# Designing a minibinder against a Xanthomonadales hydrolase

The target is a hydrolase from Xanthomonadales, or possibly one domain of it.

Target sequence: MDLALFDFDNTITDRDSLSAFIKAHLPRRRLRWGGLLLVPLALGYYRLKIVPAHVLRAAVMRIGLTGLARQPLVEAGRRYARDTLPGFVRPHALERIRWHQARGDTVVVVSASIDLYLRPWCRQQGVALICSQLGHRRGRFTGRYRGRDCCGEHKARQILKRYRLRDYAAVHAYGDSAEDHAMLALAEHRSYRWQPVRDDVPREG

Starting binder sequence: DDDDEGLTLPELARKYQREKVEEMLNADDEEQDEDELAALEAFRIALDENTPASWRTYRKALRKFLAQLFREDAQ

Structure prediction before any mutation:
Amino acid sequence: MDLALFDFDNTITDRDSLSAFIKAHLPRRRLRWGGLLLVPLALGYYRLKIVPAHVLRAAVMRIGLTGLARQPLVEAGRRYARDTLPGFVRPHALERIRWHQARGDTVVVVSASIDLYLRPWCRQQGVALICSQLGHRRGRFTGRYRGRDCCGEHKARQILKRYRLRDYAAVHAYGDSAEDHAMLALAEHRSYRWQPVRDDVPREG
Amino acid sequence: DDDDEGLTLPELARKYQREKVEEMLNADDEEQDEDELAALEAFRIALDENTPASWRTYRKALRKFLAQLFREDAQ
């Protein structure tokens, strides 16, 4: 029995599921002000590649979610997982998940994205989940994470907290970016952007 | 994209923000109230003047608007 670790966005899916969720489900005023206020971070991330993804994500969470009632977005997350996410999923990624499941392997999605839609999607697939969790208080989002953003070294720490690697015959890891390097380093079988990697993972995501 | 040639990151950011601020001010959006319009107008002024005083005025107006926005969206 092996352990199989999958990043979600741009590994299982062909695009960023968080940005699509935000665009579809947050109030228009939040989207417009977010678009206005985040221009420097977005340029730094997308165009100049000098802003790390986790910095932009944190700013998006803060502007987009602070004070919003939780339950409407929980319901939106369920619908998104049912109706939208299947169209984002790469067929070969799903085939690989089924291949691991057919072998009796433990499959875990490990993602910086959020549980609102990842939990229902993973439940539907019969796979485990480690992801970023949104802080909330009295039924409203705080705009902060509960704990840390599930990226980089924190991905690896969360995996090791829940799984003893020596209990498995082998570890497989599937990722697409620098945020996955620590997770990939845990595995004997490494896939980076769906290409096998034997040694160090390339620095350019 | 020819317009972006030769711009520094701050200049490019301000160009996009000026365009977006103008778009937001010209929108016929019944949800916009005095606090939002004040924050947008202060932002436009700060983008043009780019002085510490103009940015302080903007931040004060923005804080007031955001406090209202978070309260309204909580309902």

Every structure and outcome here is a computed prediction, and none has been measured.

## L12→N and Q32→P

Binder L12, in helix 1, packs against the target's L43 and R47, while binder Q32, in a loop, grazes the target's R32. With L12→N and Q32→P in place, the target is predicted to be engaged less well than by the running best, the starting design.

The asparagine hardly reaches L43, and the proline makes no lasting contact, although binder E30 gains a salt bridge to R32. A short polar side chain probably covers leucine poorly, but proline may also disturb the loop. Neither mutation is kept.

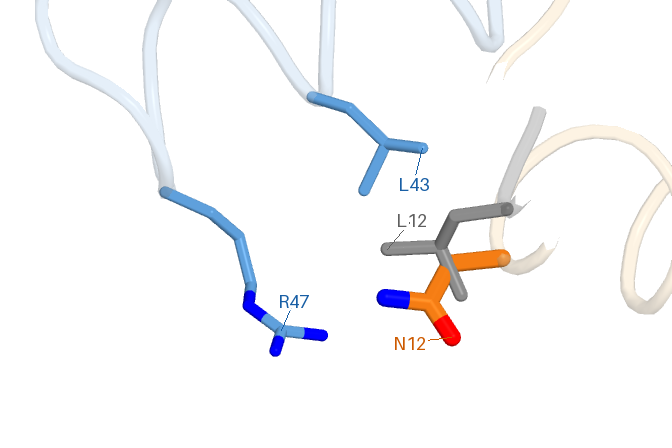
L12→N beside the target's L43 and R47, with the old side chain gray, the new one orange and target residues blue. In every panel, a dashed line is a polar contact in that particular model; the text goes by what most predictions agree on, which may be fewer bonds.

## K20→Q and E36→M

Binder K20, in helix 1, lies against the target's G35 and L36. Binder E36, in helix 2, forms a salt bridge with the target's R29 and both packs against and hydrogen-bonds to its W33. With K20→Q and E36→M, predicted binding falls sharply, and both are dropped.

The glutamine retains only L36. Methionine still rests on W33 but supplies neither polar bond, making the missing carboxylate a likely cause.

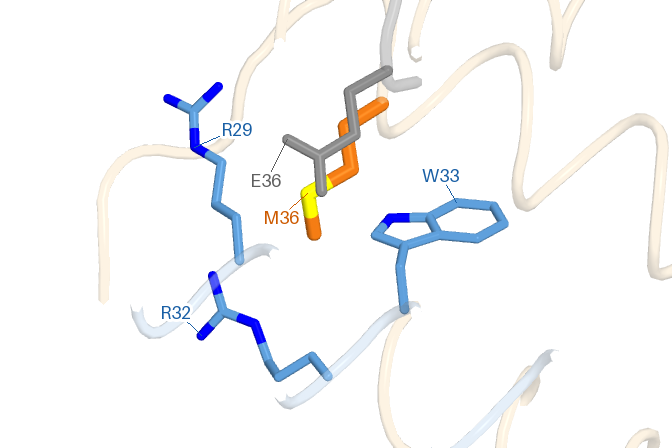
E36→M with the target's R29, R32 and W33.

## Y16→W and A74→I

Binder Y16, in helix 1, covers the target's V39 and L43. Near the binder's C-terminus, A74 packs against the target's R140 and forms a backbone hydrogen bond with it. The Y16→W, A74→I variant is expected to bind less tightly than the running best, which stays.

Tryptophan reaches the same partners as tyrosine, isoleucine keeps only the hydrogen bond, and binder A13 loses the target's P40. The extra bulk may shift the fit without adding partners.

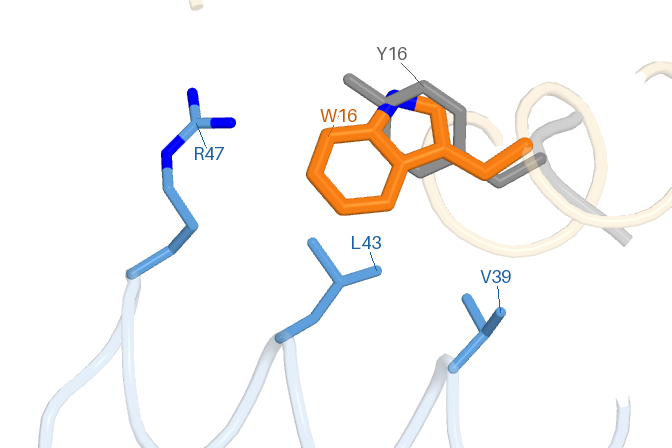
Y16→W with the target's V39, L43 and R47.

## A13→S and L69→I

Binder A13, in helix 1, sits on the target's P40, and binder L69, in helix 3, packs against the target's R29. The takeaway for A13→S with L69→I is that predicted binding improves, so this variant becomes the running best.

Both replacements are conservative and keep the same partners. Their contacts do not explain the gain, and neither can be credited separately.

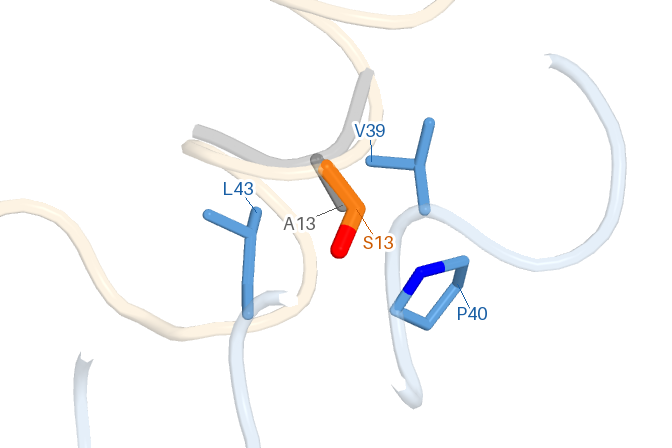
A13→S with the target's V39, P40 and L43.

## D29→M and A39→L

Binder D29, in a loop, forms a salt bridge with the target's R32, and binder A39, in helix 2, touches the target's W33. With D29→M and A39→L, the target is modelled as engaged about as well as by the running best, which is retained.

Methionine finds no stable partner, while leucine stays on W33. Among other shifts, binder L62 moves from W33 to the target's L37. Either the salt bridge matters little or new packing offsets its loss.

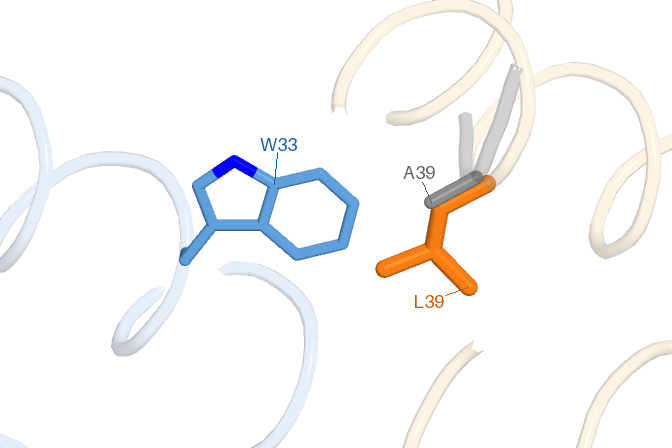
A39→L against the target's W33.

## D29→S and Q68→K

D29→S changes the binder aspartate paired with the target's R32, and Q68→K changes a helix 3 residue with no lasting target contact. Predicted binding stays roughly level, and neither is adopted.

Neither new side chain settles on the target, though binder D73 gains contact with the target's L68. Two variants now lose this salt bridge without evident cost, suggesting it is dispensable.

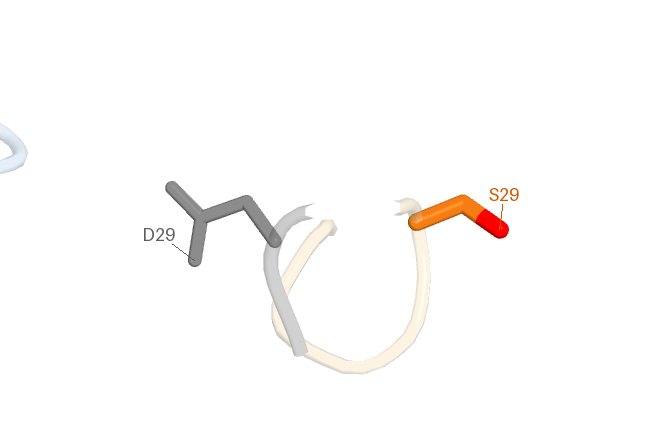
D29→S, with the old binder laid onto the new pose and no target residue close enough to draw.

## L12→E and L40→M

Binder L12 rests on the target's L43, and binder L40, in helix 2, on the target's W33. The L12→E, L40→M variant is expected to bind much less tightly than the running best and is discarded.

Both contacts survive, and the glutamate even adds a salt bridge to the target's R47, so the contacts alone do not explain the drop. Placing a charge against leucine may cost more than the bridge returns, or methionine may fit less well.

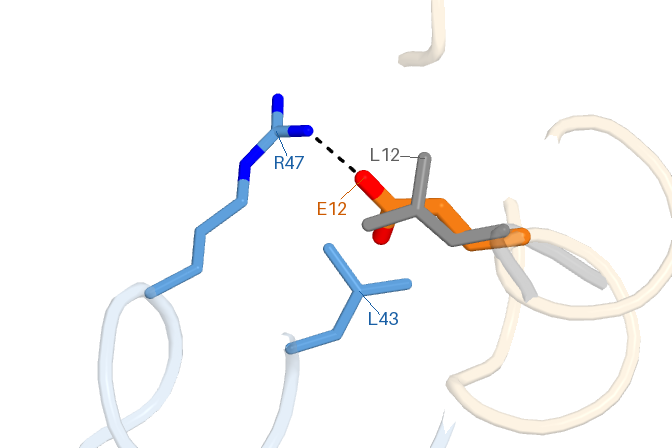
L12→E with the target's L43 and R47.

## S13→Q and Q32→N

Binder S13 sits on the target's P40, and binder Q32 only brushes the target's R29 and R32. For S13→Q with Q32→N, the prediction is that binding deteriorates badly, so the running best stands.

The asparagine has no consistent partner. Glutamine at 13 reaches both P40 and the target's L43, but binder Q17 loses its hydrogen bond to the backbone of target L36. The longer side chain may nudge helix 1 out of place.

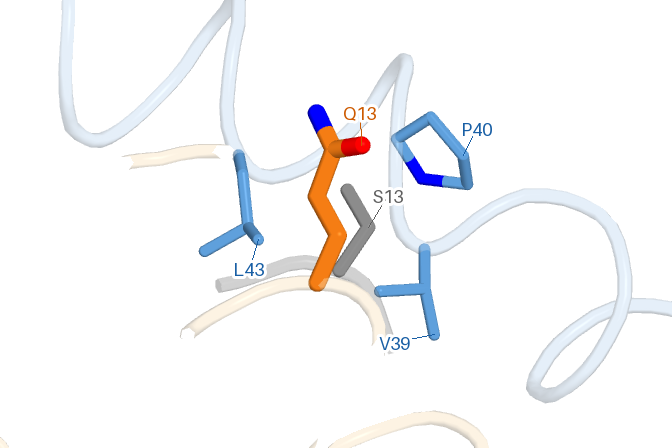
S13→Q with the target's V39, P40 and L43.

## Y16→A and E30→G

In the running best, binder Y16 packs against the target's L43 and hydrogen-bonds to its R47, while binder loop residue E30 has no stable partner. With Y16→A and E30→G, predicted engagement about matches the running best, and neither is carried forward.

Alanine just grazes the target's V39, glycine makes no lasting contact, and binder L12 loses L43. The contacts do not explain why this costs so little, but the tyrosine ring appears nonessential.

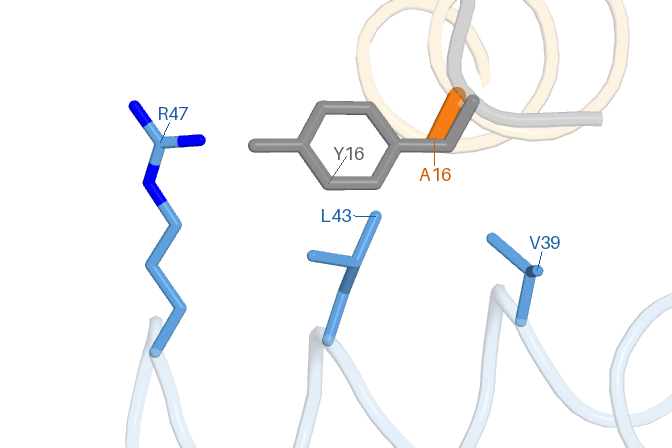
Y16→A with the target's V39, L43 and R47.

## L12→F and F43→K

Binder L12 touches the target's L43, and binder F43, in helix 2, packs against the target's L36. With L12→F and F43→K, predicted binding falls steeply, and both are rejected.

No reliable bound arrangement emerges, so new contacts cannot be read. Lysine would put a charge against a hydrophobic surface, and phenylalanine may be too bulky at 12. Either could be responsible.

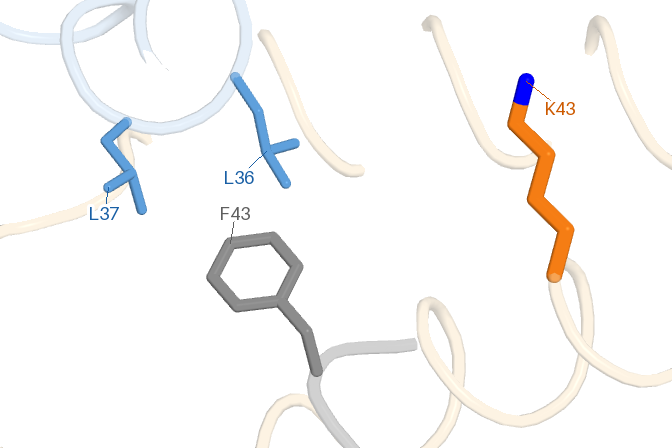
F43→K near the target's L36 and L37, with the variant laid onto the earlier design's pose.

## E31→D and Q32→E

In the binder's loop, E31 makes a backbone hydrogen bond with the target's R29, and Q32 skims the target's R29 and R32. The E31→D, Q32→E variant is expected to bind about as tightly as the running best, which is unchanged.

Aspartate only brushes R29, and the new glutamate finds no regular partner. Extra negative charge near arginines seems to achieve little unless it is held in position.

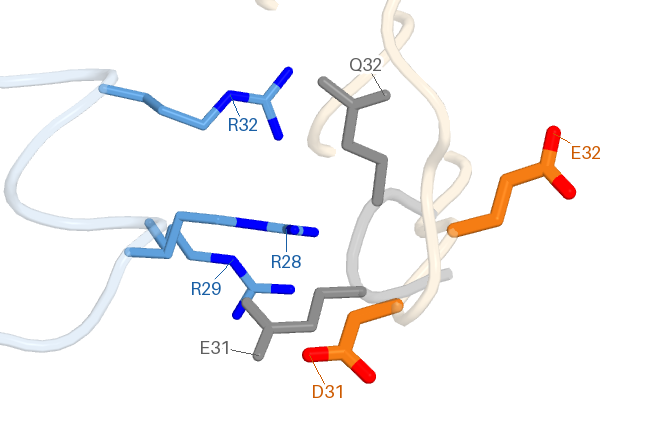
E31→D and Q32→E with the target's R28, R29 and R32.

## S13→D and E31→I

S13→D replaces the binder serine on the target's P40, and E31→I replaces the loop residue hydrogen-bonded to the target's R29. The takeaway is a severe decline in predicted binding, and neither is kept.

The complex cannot be modelled with confidence. A carboxylate against proline and its hydrophobic neighbours would be poorly solvated, which could explain this, although isoleucine may also reshape the loop.

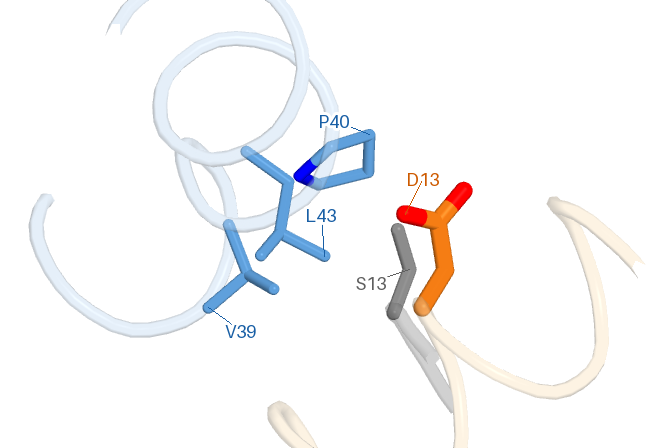
S13→D with the target's V39, P40 and L43.

## L9→W and D33→T

Binder L9, in helix 1, packs against the target's L43 and L48, while binder loop residue D33 has no lasting contact. With L9→W and D33→T, the target is predicted to be engaged better, and this variant becomes the running best.

Tryptophan spreads across the target's P40, G44, L48, I50 and V51 and hydrogen-bonds to the P40 backbone. Glycine, lacking a side chain, plausibly leaves room for the ring. Threonine merely brushes the target's R29, and binder D1 gains a salt bridge to the target's R47. Tryptophan is the likelier contributor, though it is not tested alone.

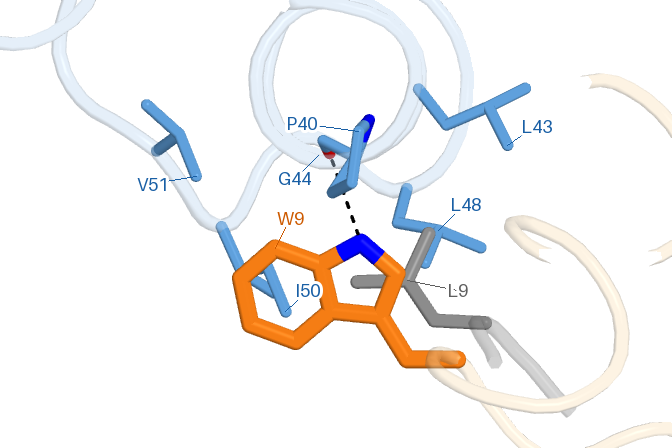
L9→W with the target's P40, L43, G44, L48, I50 and V51.

## M24→R and F70→Y

Binder M24, in helix 1, nestles among the target's R32, W33 and L36. Binder F70, in helix 3, has no stable target contact in the running best. With M24→R and F70→Y, predicted binding drops a long way, and both are discarded.

There is no dependable model of the complex. Arginine would bring positive charge beside R32 and into a largely hydrophobic contact, making it the stronger suspect.

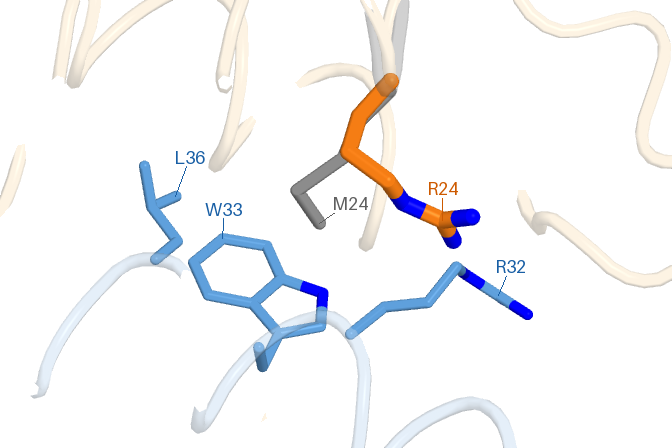
M24→R near the target's R32, W33 and L36, with the variant laid onto the earlier design's pose.

## W9→L and Y16→E

Binder W9 covers the patch around the target's G44 and bonds to its P40 backbone, while binder Y16 contacts the target's L43 and R47. The W9→L, Y16→E variant is expected to bind far less tightly than the running best and is set aside.

Its placement is too uncertain to assign contacts. Leucine gives up tryptophan's reach, but earlier designs dock with leucine there. Since alanine is tolerated at 16, glutamate's charge beside L43 probably adds to the damage.

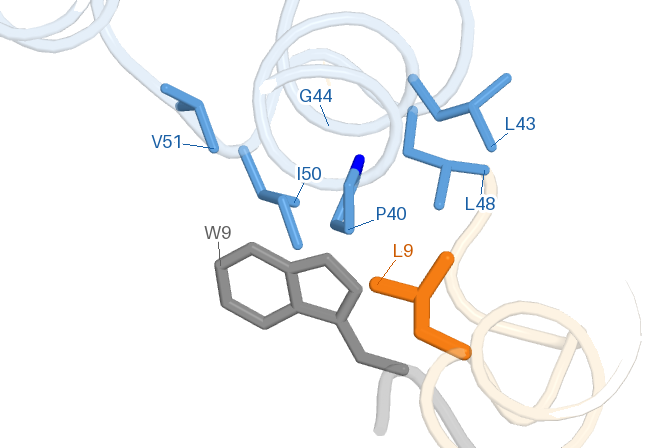
W9→L with the target's P40, L43, G44, L48, I50 and V51.

## E36→A and A39→I

Binder E36 now forms salt bridges with the target's R29 and R32, besides bonding to and packing against its W33. Binder A39 also touches W33. For E36→A with A39→I, predicted binding deteriorates greatly, so neither is retained.

No convincing bound structure results. Leucine at 39 is tolerated earlier, whereas both variants lacking E36 fare much worse. That points to the glutamate, although β-branched isoleucine could also strain helix 2.

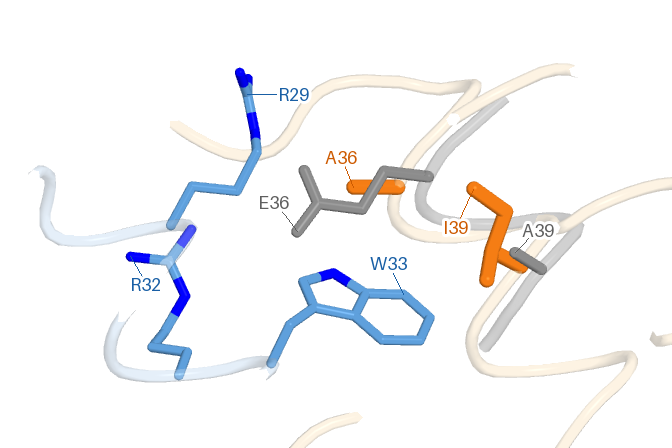
E36→A and A39→I near the target's R29, R32 and W33, with the variant laid onto the earlier design's pose.

## S13→W and Q75→D

Binder S13 rests on the target's P40, and the binder's terminal Q75 grazes the target's R140. With S13→W and Q75→D, the target is predicted to be engaged less well than by the running best, and both are dropped.

Tryptophan touches P40 and the target's V39, while aspartate makes no lasting contact. Position 13 seems to prefer small residues, though size is not everything, since the glutamine and aspartate variants fall further.

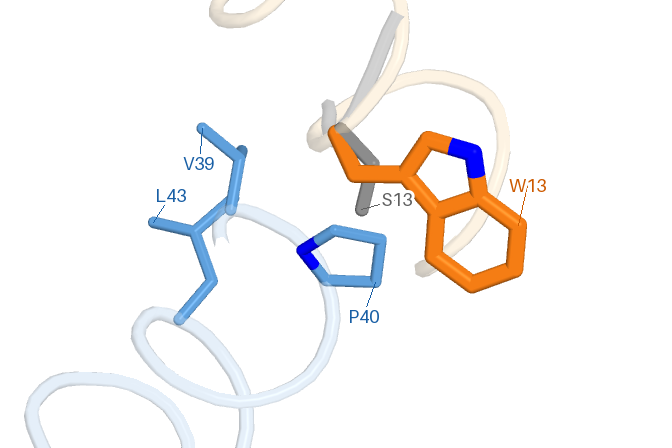
S13→W with the target's V39, P40 and L43.

## The overall best design

The overall best carries L9→W, A13→S, D33→T and L69→I. It has a confidently modelled interface and is predicted to bind far better than the starting design.

Final binder sequence: DDDDEGLTWPELSRKYQREKVEEMLNADDEEQTEDELAALEAFRIALDENTPASWRTYRKALRKFLAQIFREDAQ

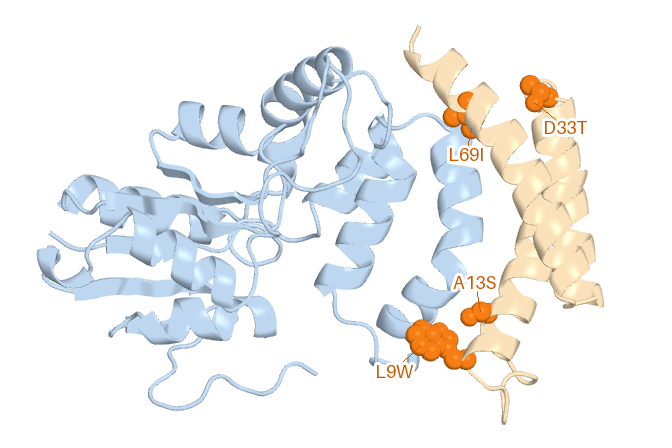
The final complex, with the target pale blue, the binder pale orange and side chains that differ from the start as orange spheres.

## What this target wants from a binder

The predictions favor hydrophobic cover along the target's helical surface from W33 to L48, with acidic partners for the flanking arginines. Because mutations come in pairs, preferences at single positions remain inferences.

In binder helix 1, they favor tryptophan at 9, leucine at 12 and a small, uncharged residue at 13, while Q17 bonds to the target's L36 backbone. Binder M24, L40, F43, L62 and F65 supply hydrophobic packing around the target's W33 and L36. Glutamate at binder position 36 appears especially valuable, tying together the target's R29, R32 and W33. Binder positions 16 and 39 and the loop from 29 to 32 allow some variation.

The predictions argue against removing binder E36, enlarging position 13, or placing charge against hydrophobic surface at binder positions 12, 13, 16, 24 and 43, even where an arginine nearby offers a salt bridge.